Student: What is the target, and where does the antibody meet it?

Tutor: It is a CdiI immunity protein domain-containing protein from Xanthomonas. The site combines an acidic loop with neighbouring helices bearing both acidic and hydrophobic side chains. All structures and binding outcomes here are computed predictions, not laboratory measurements.

Student: The target sequence is: METMITVKQAYVAMFEYWAGVYKRTGSGEIGSALSELSLLEDGSSADPAAIEDWLEIVEKVVRGDGDANMKFID

The starting antibody Fv is: VH: QVQLQESGGGLVNLGGSMTLSCVASGFTFSPYYMSWVRQTPEKTLELVAAIRPGSGRAYYPDTLKGRVTISRDNAKKTLYLQMSSLNFEDTALYYCARDEYGTPYLLYWGQGTTVTVSS VL: DIELTQSPPSLPVSLGDQVSISCRSSQSVDNEFNKNNLHWYLQKPGQSPKLVIYKASNRASGVPDRFSGSGSGTDFTLKISRVAAEDLGLYFCSQFRRGLYTFGSGTKLEIK

This is the structural model for those sequences.
């Protein structure tokens, strides 16, 4: 059986992954990113463009154009 | 109290360039999504550019890409707009506007600065 | 590419009339996170636009209860139950997608 999640559940999973990294490292850059990504009570993101950028990326991935393969750089 | 003050408008020649500024006061500037919106002589409202607070990613309508740049200086609480290759259709009243935190609507607008493109 | 079509473009009224302004979106304004992210602005002569209704039906701070908004998906309506002189001006609907606002073409509310 495949596990299926909603687009919003995927957003929260992404947030929780980086929240864990922030907790372990204290990185100010990760902390700032999490602040922008945080969802408010009405379902909006603190930075309103964060959700919009996420949805663009979801569309890209769904049509097969996403890429997380390792890349070697000289 | 929130205030946005645009400046830098005036007469510019066809094919020229302009830089507009918007100085913000009365709020913490850095966490807000910011936009430039223009109003044509026909009273049509058009988004010119927008910019995220943290990453600085900018957004432009396709019709303006390549000749418009939005930027911000969080330390100076200032939003900028640079346009090049100006044409008559760029004649407008240019507003600086701030989103409400978390909700995508423009709650605060400046008074605008007028740009007139002439030959 | 979302287009917002407002009707009517001009709306002559007498003070005290009840009026409705329509905004139709070429696509649903909804997404997986937000519903009804359509907003209404009023621009009085010589002034900047000011928010009247946000998220289809919520009045902005200081907006009288004679203003109401309704609709969902693609069809939205702004109603003014008894038009006052301070309600005259140019009304715009707007939405936000892909980091960009788009605006309707405008509806001018004016005295007959």
């Amino acid at each position: 059986m495949e596990t299926m999640i909603t687009v919003k559940q995927a957003y929260v999973a992404m947030f929780e992954y980086w929240a864990g990294v922030y907790k372990r490292t204290g990185s100010g850059e990760i902390g700032s990113a999490l602040s922008e990504l945080s969802l408010l009570e009405d379902g909006s993101s603190a930075d309103p463009a964060a959700i919009e950028d996420w949805l663009e990326i979801v569309e890209k991935v769904v049509r097969g154009d996403g890429d997380a393969n390792m890349k070697f750089i000289d | 109290q929130v205030q946005l003050q645009e400046s830098g408008g005036g007469l510019v020649n066809l094919g020229g360039s302009m830089t507009l500024s918007c100085v913000a006061s009365g709020f913490t500037f850095s966490p807000y999504y910011m936009s430039w919106v223009r109003q044509t002589p026909e009273k049509t409202l058009e988004l010119v550019a927008a910019i995220r607070p943290g990453s600085g990613r900018a957004y432009y309508p396709d019709t303006l890409k390549g000749r418009v740049t939005i930027s911000r200086d969080n330390a100076k609480k200032t939003l900028y707009l640079q346009m090049s290759s100006l044409n008559f259709e760029d004649t407008a009243l240019y507003y600086c506007a701030r989103d409400e935190y978390g909700t995508p609507y423009l709650l605060y607008w400046g008074q605008g600065t007028t740009v007139t493109v002439s030959s | 590419d979302i287009e917002l079509t407002q009707s009517p473009p001009s709306l002559p009224v007498s003070l005290g009339d009840q009026v409705s302004i329509s905004c139709r979106s070429s696509q649903s304004v909804d997404n997986e996170f937000n519903k009804n992210n359509l907003h209404w602005y009023l621009q009085k002569p010589g002034q900047s636009p000011k928010l009247v209704i946000y998220k289809a039906s919520n009045r902005a701070s200081g907006v009288p209860d004679r203003f109401s908004g309704s609709g969902s998906g693609t069809d939205f309506t702004l109603k003014i139950s008894r038009v006052a002189a301070e309600d005259l001006g140019l009304y715009f609907c707007s939405q936000f997608r892909r980091g960009l606002y788009t605006f309707g073409s405008g509806t001018k509310l004016e005295i007959k």

Numbering runs sequentially along each chain, and antibody residues are marked heavy or light. What does light F33D do?

Tutor: Light F33, in CDR-L1, nestles among target V7, K8, Y11, L39, I51, W54 and L55. With aspartate, predicted affinity falls sharply, and the starting design remains the current lead. No reliable pose emerges, probably because a small, charged group suits this largely hydrophobic patch poorly.

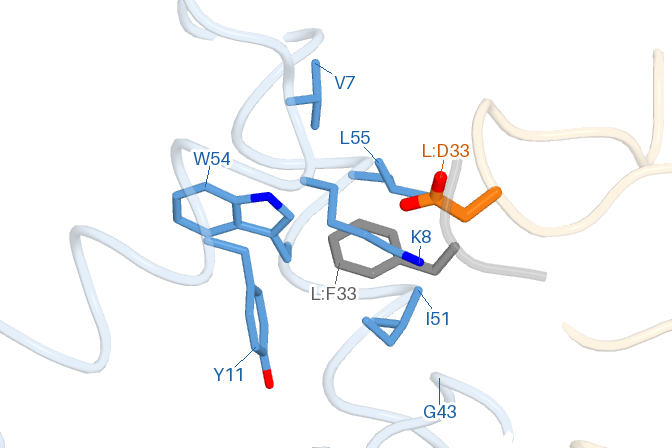
Light F33D, with the old side chain gray, the new one orange and target residues, including Y11, I51 and W54, blue. In every panel, a dashed line is a polar contact in that particular model; the discussion ignores those that don't recur across predictions.

Student: What about heavy G54P with heavy Y101M?

Tutor: The backbone of heavy G54, in CDR-H2, hydrogen-bonds to target E36, while heavy Y101, in CDR-H3, rests on target A46. This variant scores below the current lead and cannot be placed with confidence. Proline may disturb the backbone bond, but losing the aromatic ring could also matter.

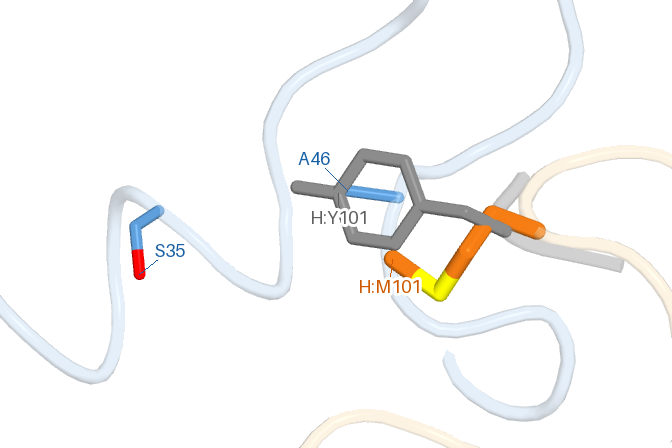
Heavy Y101M beside target S35 and A46.

Student: And heavy R57Y with light N31M?

Tutor: Heavy R57 forms salt bridges with target D53 and E56. Light N31 hydrogen-bonds to target E52 and touches L55. The pair is predicted to weaken binding, leaving the pose uncertain. Both substitutions remove partners for an acidic helix, which may explain the loss.

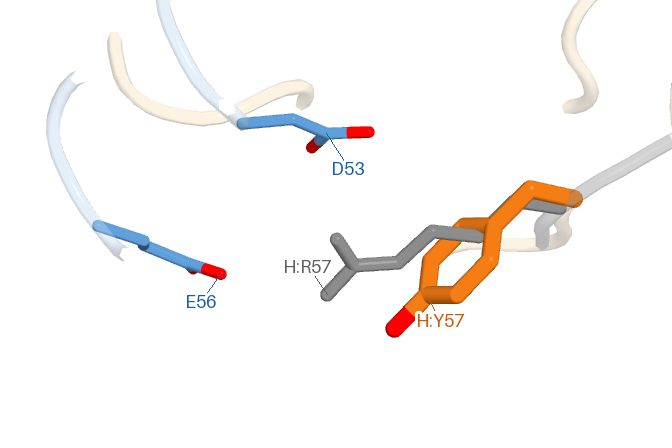
Heavy R57Y, overlaid on the earlier design's pose, near target D53 and E56.

Student: Suppose heavy G54K, heavy T103R, light N34Y and light G99R come together?

Tutor: Heavy G54 has its backbone bond to target E36, and heavy T103 hydrogen-bonds to target D42. Light N34 only grazes target D42, G43, S44 and I51, as light G99, in CDR-L3, does target E52. Predicted affinity rises, and this becomes the current lead.

Heavy K54 hydrogen-bonds to target S32 and S35 and lies against E36. Heavy R103 meets target L40 and forms a salt bridge with D42. Light Y34 covers target S44 and I51, while light R99 lies along target A49 and E52 and pairs with D53 and E56. Added positive charge and fuller packing plausibly outweigh losses elsewhere, including heavy R52's bridge to target E36, though no single substitution can take the credit.

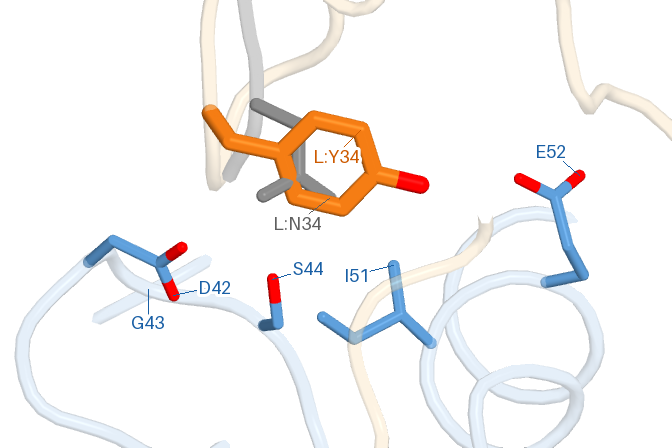
Light N34Y among target D42, G43, S44, I51 and E52.

Student: From there, how do heavy R103H and light F96M fare?

Tutor: Heavy R103 engages target L40 and D42, and light F96 sits against target P48. The predicted loss is large, with no dependable pose. Histidine is shorter and mostly neutral, so it probably gives up the salt bridge, while methionine lacks a flat face for the proline.

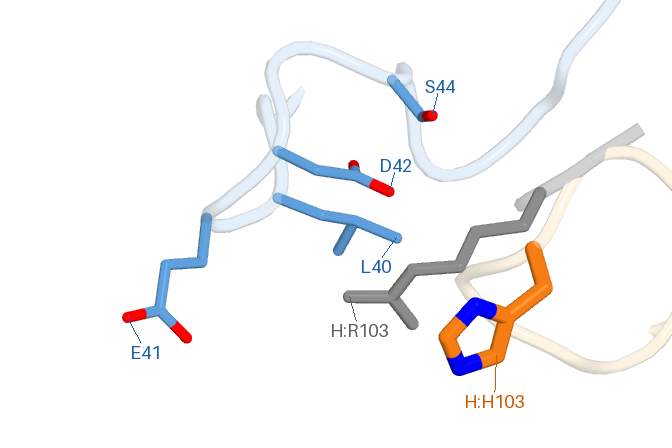
Heavy R103H, overlaid on the earlier design's pose, near target L40, E41, D42 and S44.

Student: What happens with light F33Y and light F96Y?

Tutor: Light F33 occupies the hydrophobic patch around target I51 and W54, and light F96 contacts target P48. The variant scores far below the current lead, and its placement is unresolved. Each ring gains only a hydroxyl, but burying one without a partner could be costly at either position.

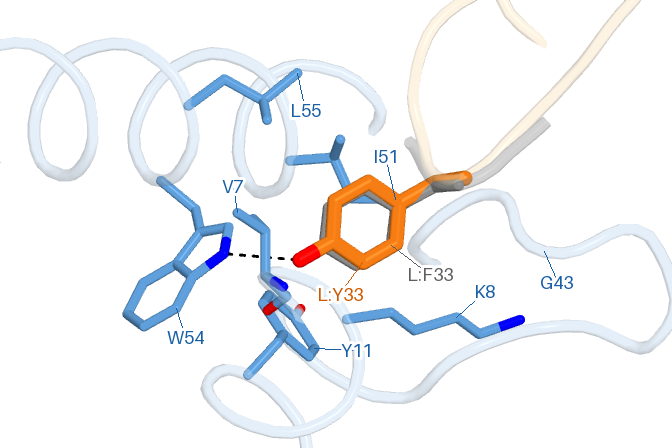
Light F33Y with target residues including Y11, I51, W54 and L55.

Student: And heavy K54Y plus light F33L?

Tutor: Heavy K54 reaches target S32, S35 and E36, while light F33 fills that same patch. The predicted effect is strongly negative. There is no trustworthy pose to inspect, but leucine may fill the space less well, and tyrosine removes a positive charge beside target E36.

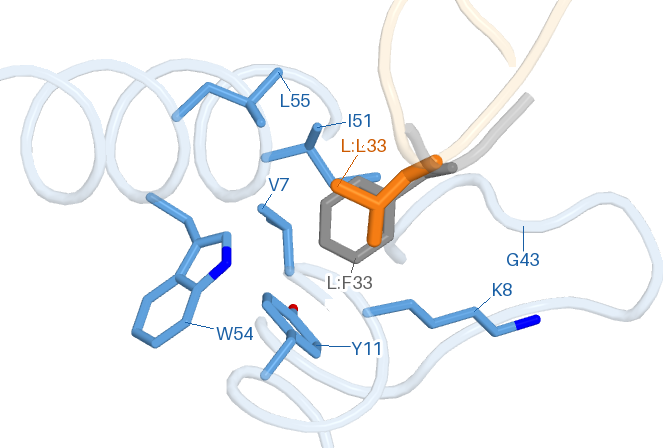
Light F33L with target residues including V7, Y11, I51 and W54.

Student: What if light Y34N alone restores the starting residue?

Tutor: Light Y34 lies against target S44 and I51. Predicted affinity falls steeply, and no convincing pose remains. This isolates the tyrosine as important to the current lead, probably because its ring spans a gap between loop and helix that asparagine scarcely reaches across.

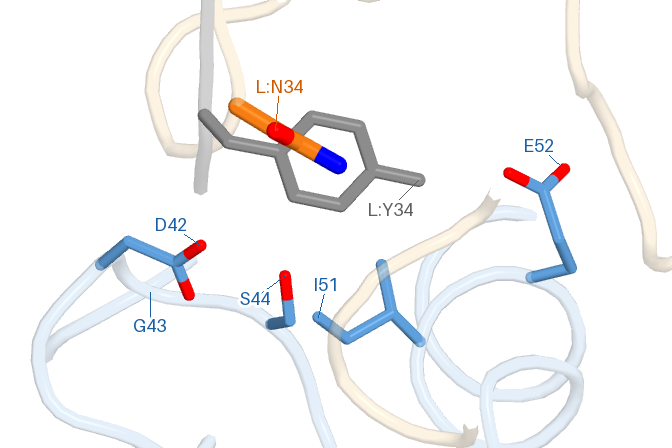
Light Y34N, overlaid on the earlier design's pose, near target residues including S44 and I51.

Student: How about heavy R52K?

Tutor: Heavy R52, in CDR-H2, bridges target D47 and D53 and touches A49. Lysine brings a predicted loss. It pairs with target E36 and D47, giving up D53 and A49, and several other contacts shift. Arginine's broad charged group seems to link these acids in a way lysine cannot.

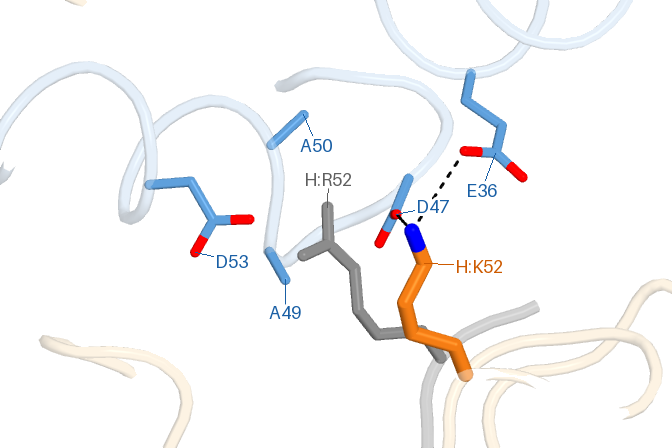
Heavy R52K among target E36, D47, A49, A50 and D53.

Student: What does light E32P do?

Tutor: Light E32 touches target V7. Proline is predicted to strengthen binding and joins the current lead. It keeps that contact and adds target L55. It may also steady CDR-L1, and it removes a negative charge facing an acidic target.

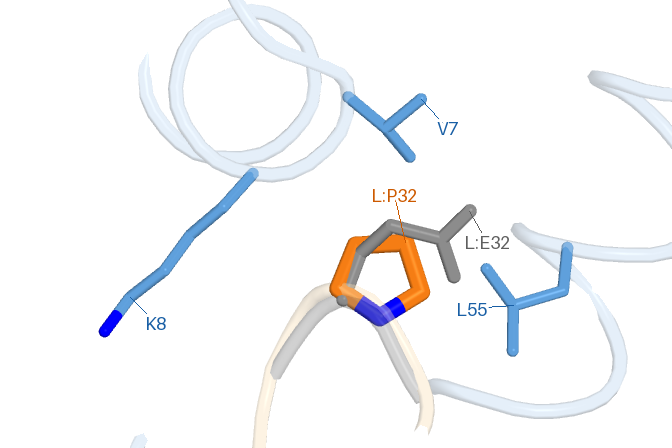
Light E32P beside target V7, K8 and L55.

Student: And heavy Y33F with light Y34F?

Tutor: Heavy Y33, in CDR-H1, rests on target P48, and light Y34 on target S44 and I51. This scores far below the current lead. Both rings keep their partners, with heavy F33 adding target A49 and light F34 adding target G43. The contacts do not explain the drop, though at least one hydroxyl appears to matter.

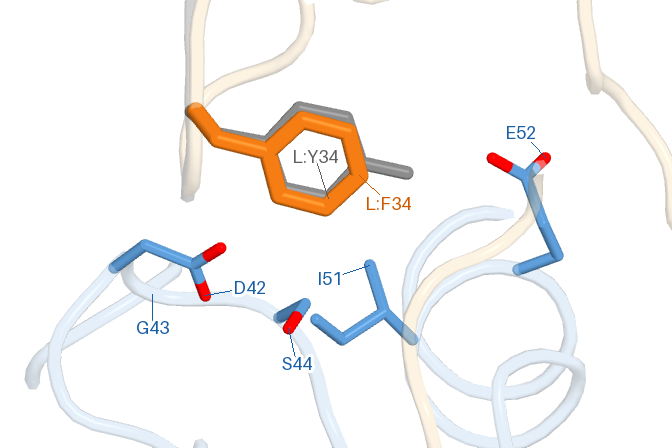
Light Y34F among target D42, G43, S44, I51 and E52.

Student: What about heavy Y33L with heavy Y101H?

Tutor: Heavy Y33 meets target P48, and heavy Y101 now covers target L40 and A46. A large predicted loss follows. Leucine still reaches target P48, but histidine only brushes L40, and light F33 loses target L39. Thinner packing along the target loop is a likely cause.

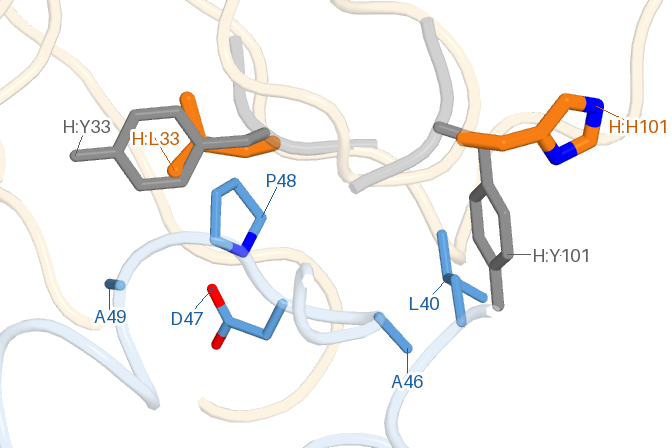
Heavy Y33L and heavy Y101H near target L40, A46, D47, P48 and A49.

Student: How do heavy R57K and heavy L107A fare?

Tutor: Neither position holds a lasting target contact in the current lead. The predicted effect is positive, so both substitutions carry forward. The new residues make no stable contact either, leaving the gain unexplained, although an indirect effect on loop shape is possible.

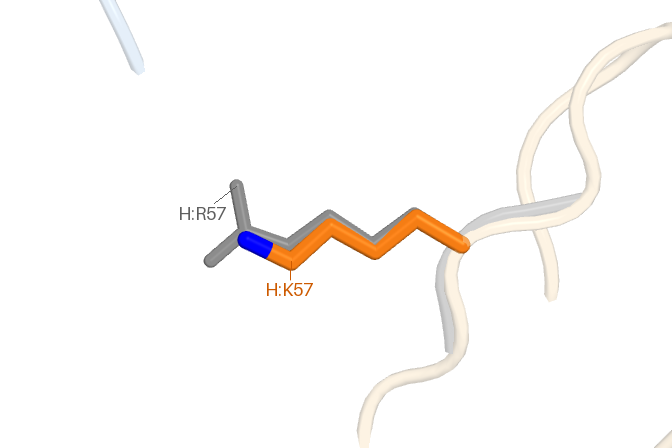
Heavy R57K, with no target residue close enough to be drawn.

Student: What happens with heavy R52K and light R99M?

Tutor: Heavy R52 pairs with target D47 and D53, and light R99 with target D53 and E56. Together the substitutions are predicted to weaken binding greatly, and the pose becomes uncertain. Methionine cannot form salt bridges, and the lysine on its own already lets go of target D53, so that acid may lose both partners.

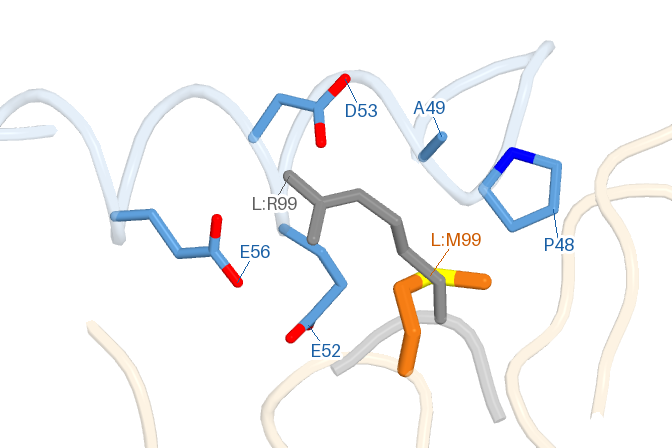
Light R99M near target P48, A49, E52, D53 and E56.

Student: And heavy D99H with light P32T?

Tutor: Heavy D99 skims target P48, while light P32 sits against target V7 and L55. Predicted affinity falls a long way. Histidine packs against target P48, but threonine hardly reaches the proline's partners, and heavy Y101 and heavy R103 both lose target L40. Loosening of either CDR-L1 or CDR-H3 could be responsible, despite new polar contacts to target E52.

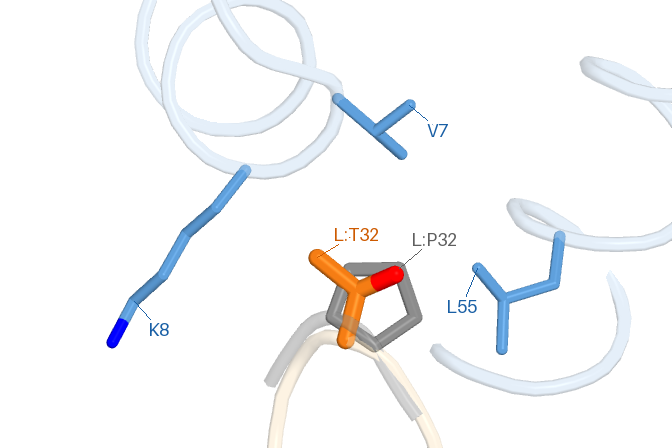
Light P32T beside target V7, K8 and L55.

Student: What about heavy Y33F with heavy R103K?

Tutor: Heavy Y33 contacts target P48. Heavy R103 lies on target L40 and now bridges both E41 and D42. The predicted loss is large. Phenylalanine keeps target P48, but lysine retains only the D42 bridge, and heavy Y101 slips off target L40. Arginine's reach may matter, though the missing hydroxyl could contribute too.

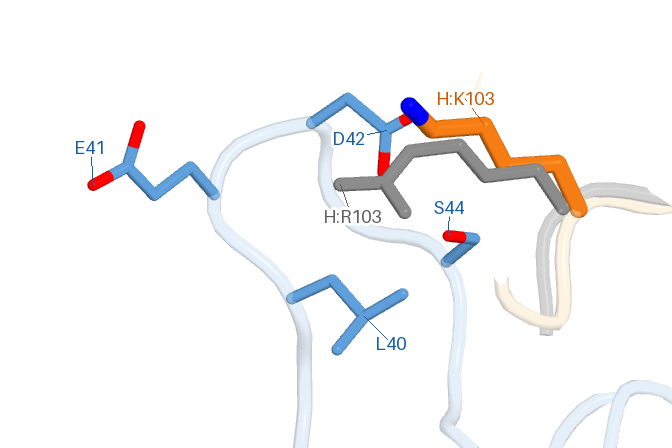
Heavy R103K near target L40, E41, D42 and S44.

Student: Which design is best overall?

Tutor: It carries heavy G54K, R57K, T103R and L107A, with light E32P, N34Y and G99R. Its predicted binding is far stronger than the start's, with moderate confidence in the modelled interface.

Its sequence is: VH: QVQLQESGGGLVNLGGSMTLSCVASGFTFSPYYMSWVRQTPEKTLELVAAIRPKSGKAYYPDTLKGRVTISRDNAKKTLYLQMSSLNFEDTALYYCARDEYGRPYLAYWGQGTTVTVSS VL: DIELTQSPPSLPVSLGDQVSISCRSSQSVDNPFYKNNLHWYLQKPGQSPKLVIYKASNRASGVPDRFSGSGSGTDFTLKISRVAAEDLGLYFCSQFRRRLYTFGSGTKLEIK

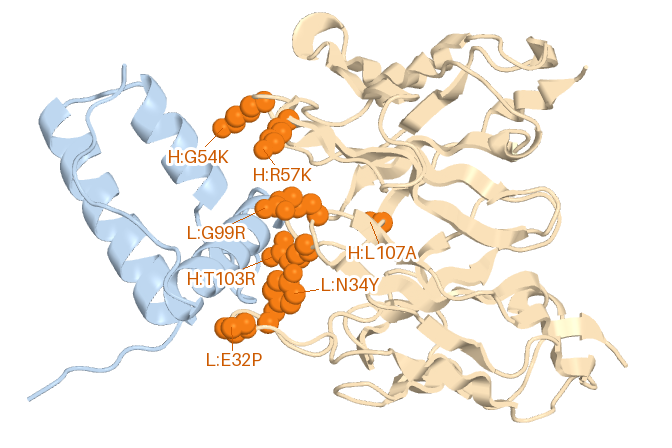
The whole final complex, with the target pale blue, the binder pale orange and side chains that differ from the start as orange spheres.

Student: So what does this target want from a binder?

Tutor: The predictions favor close packing from CDR-L1: proline at light 32 against target V7 and L55, phenylalanine at light 33 in the hydrophobic patch, and tyrosine at light 34 over target S44 and I51. They also favor arginine at heavy 52, between target D47 and D53. Single substitutions support each of these.

Combined substitutions give less direct support to arginines at heavy 103, facing target E41 and D42, and light 99, facing target D53 and E56, and to lysine at heavy 54 near target E36. The same holds for the rings of heavy Y33 and light F96 on target P48, and heavy Y101 on target L40 and A46.

The predictions argue against an acid in the hydrophobic patch, shrinking the contacting aromatic side chains, and assuming that similar residues are interchangeable. Variants that swap a bridging arginine for lysine, or exchange tyrosine and phenylalanine at this interface, are all predicted to bind more weakly.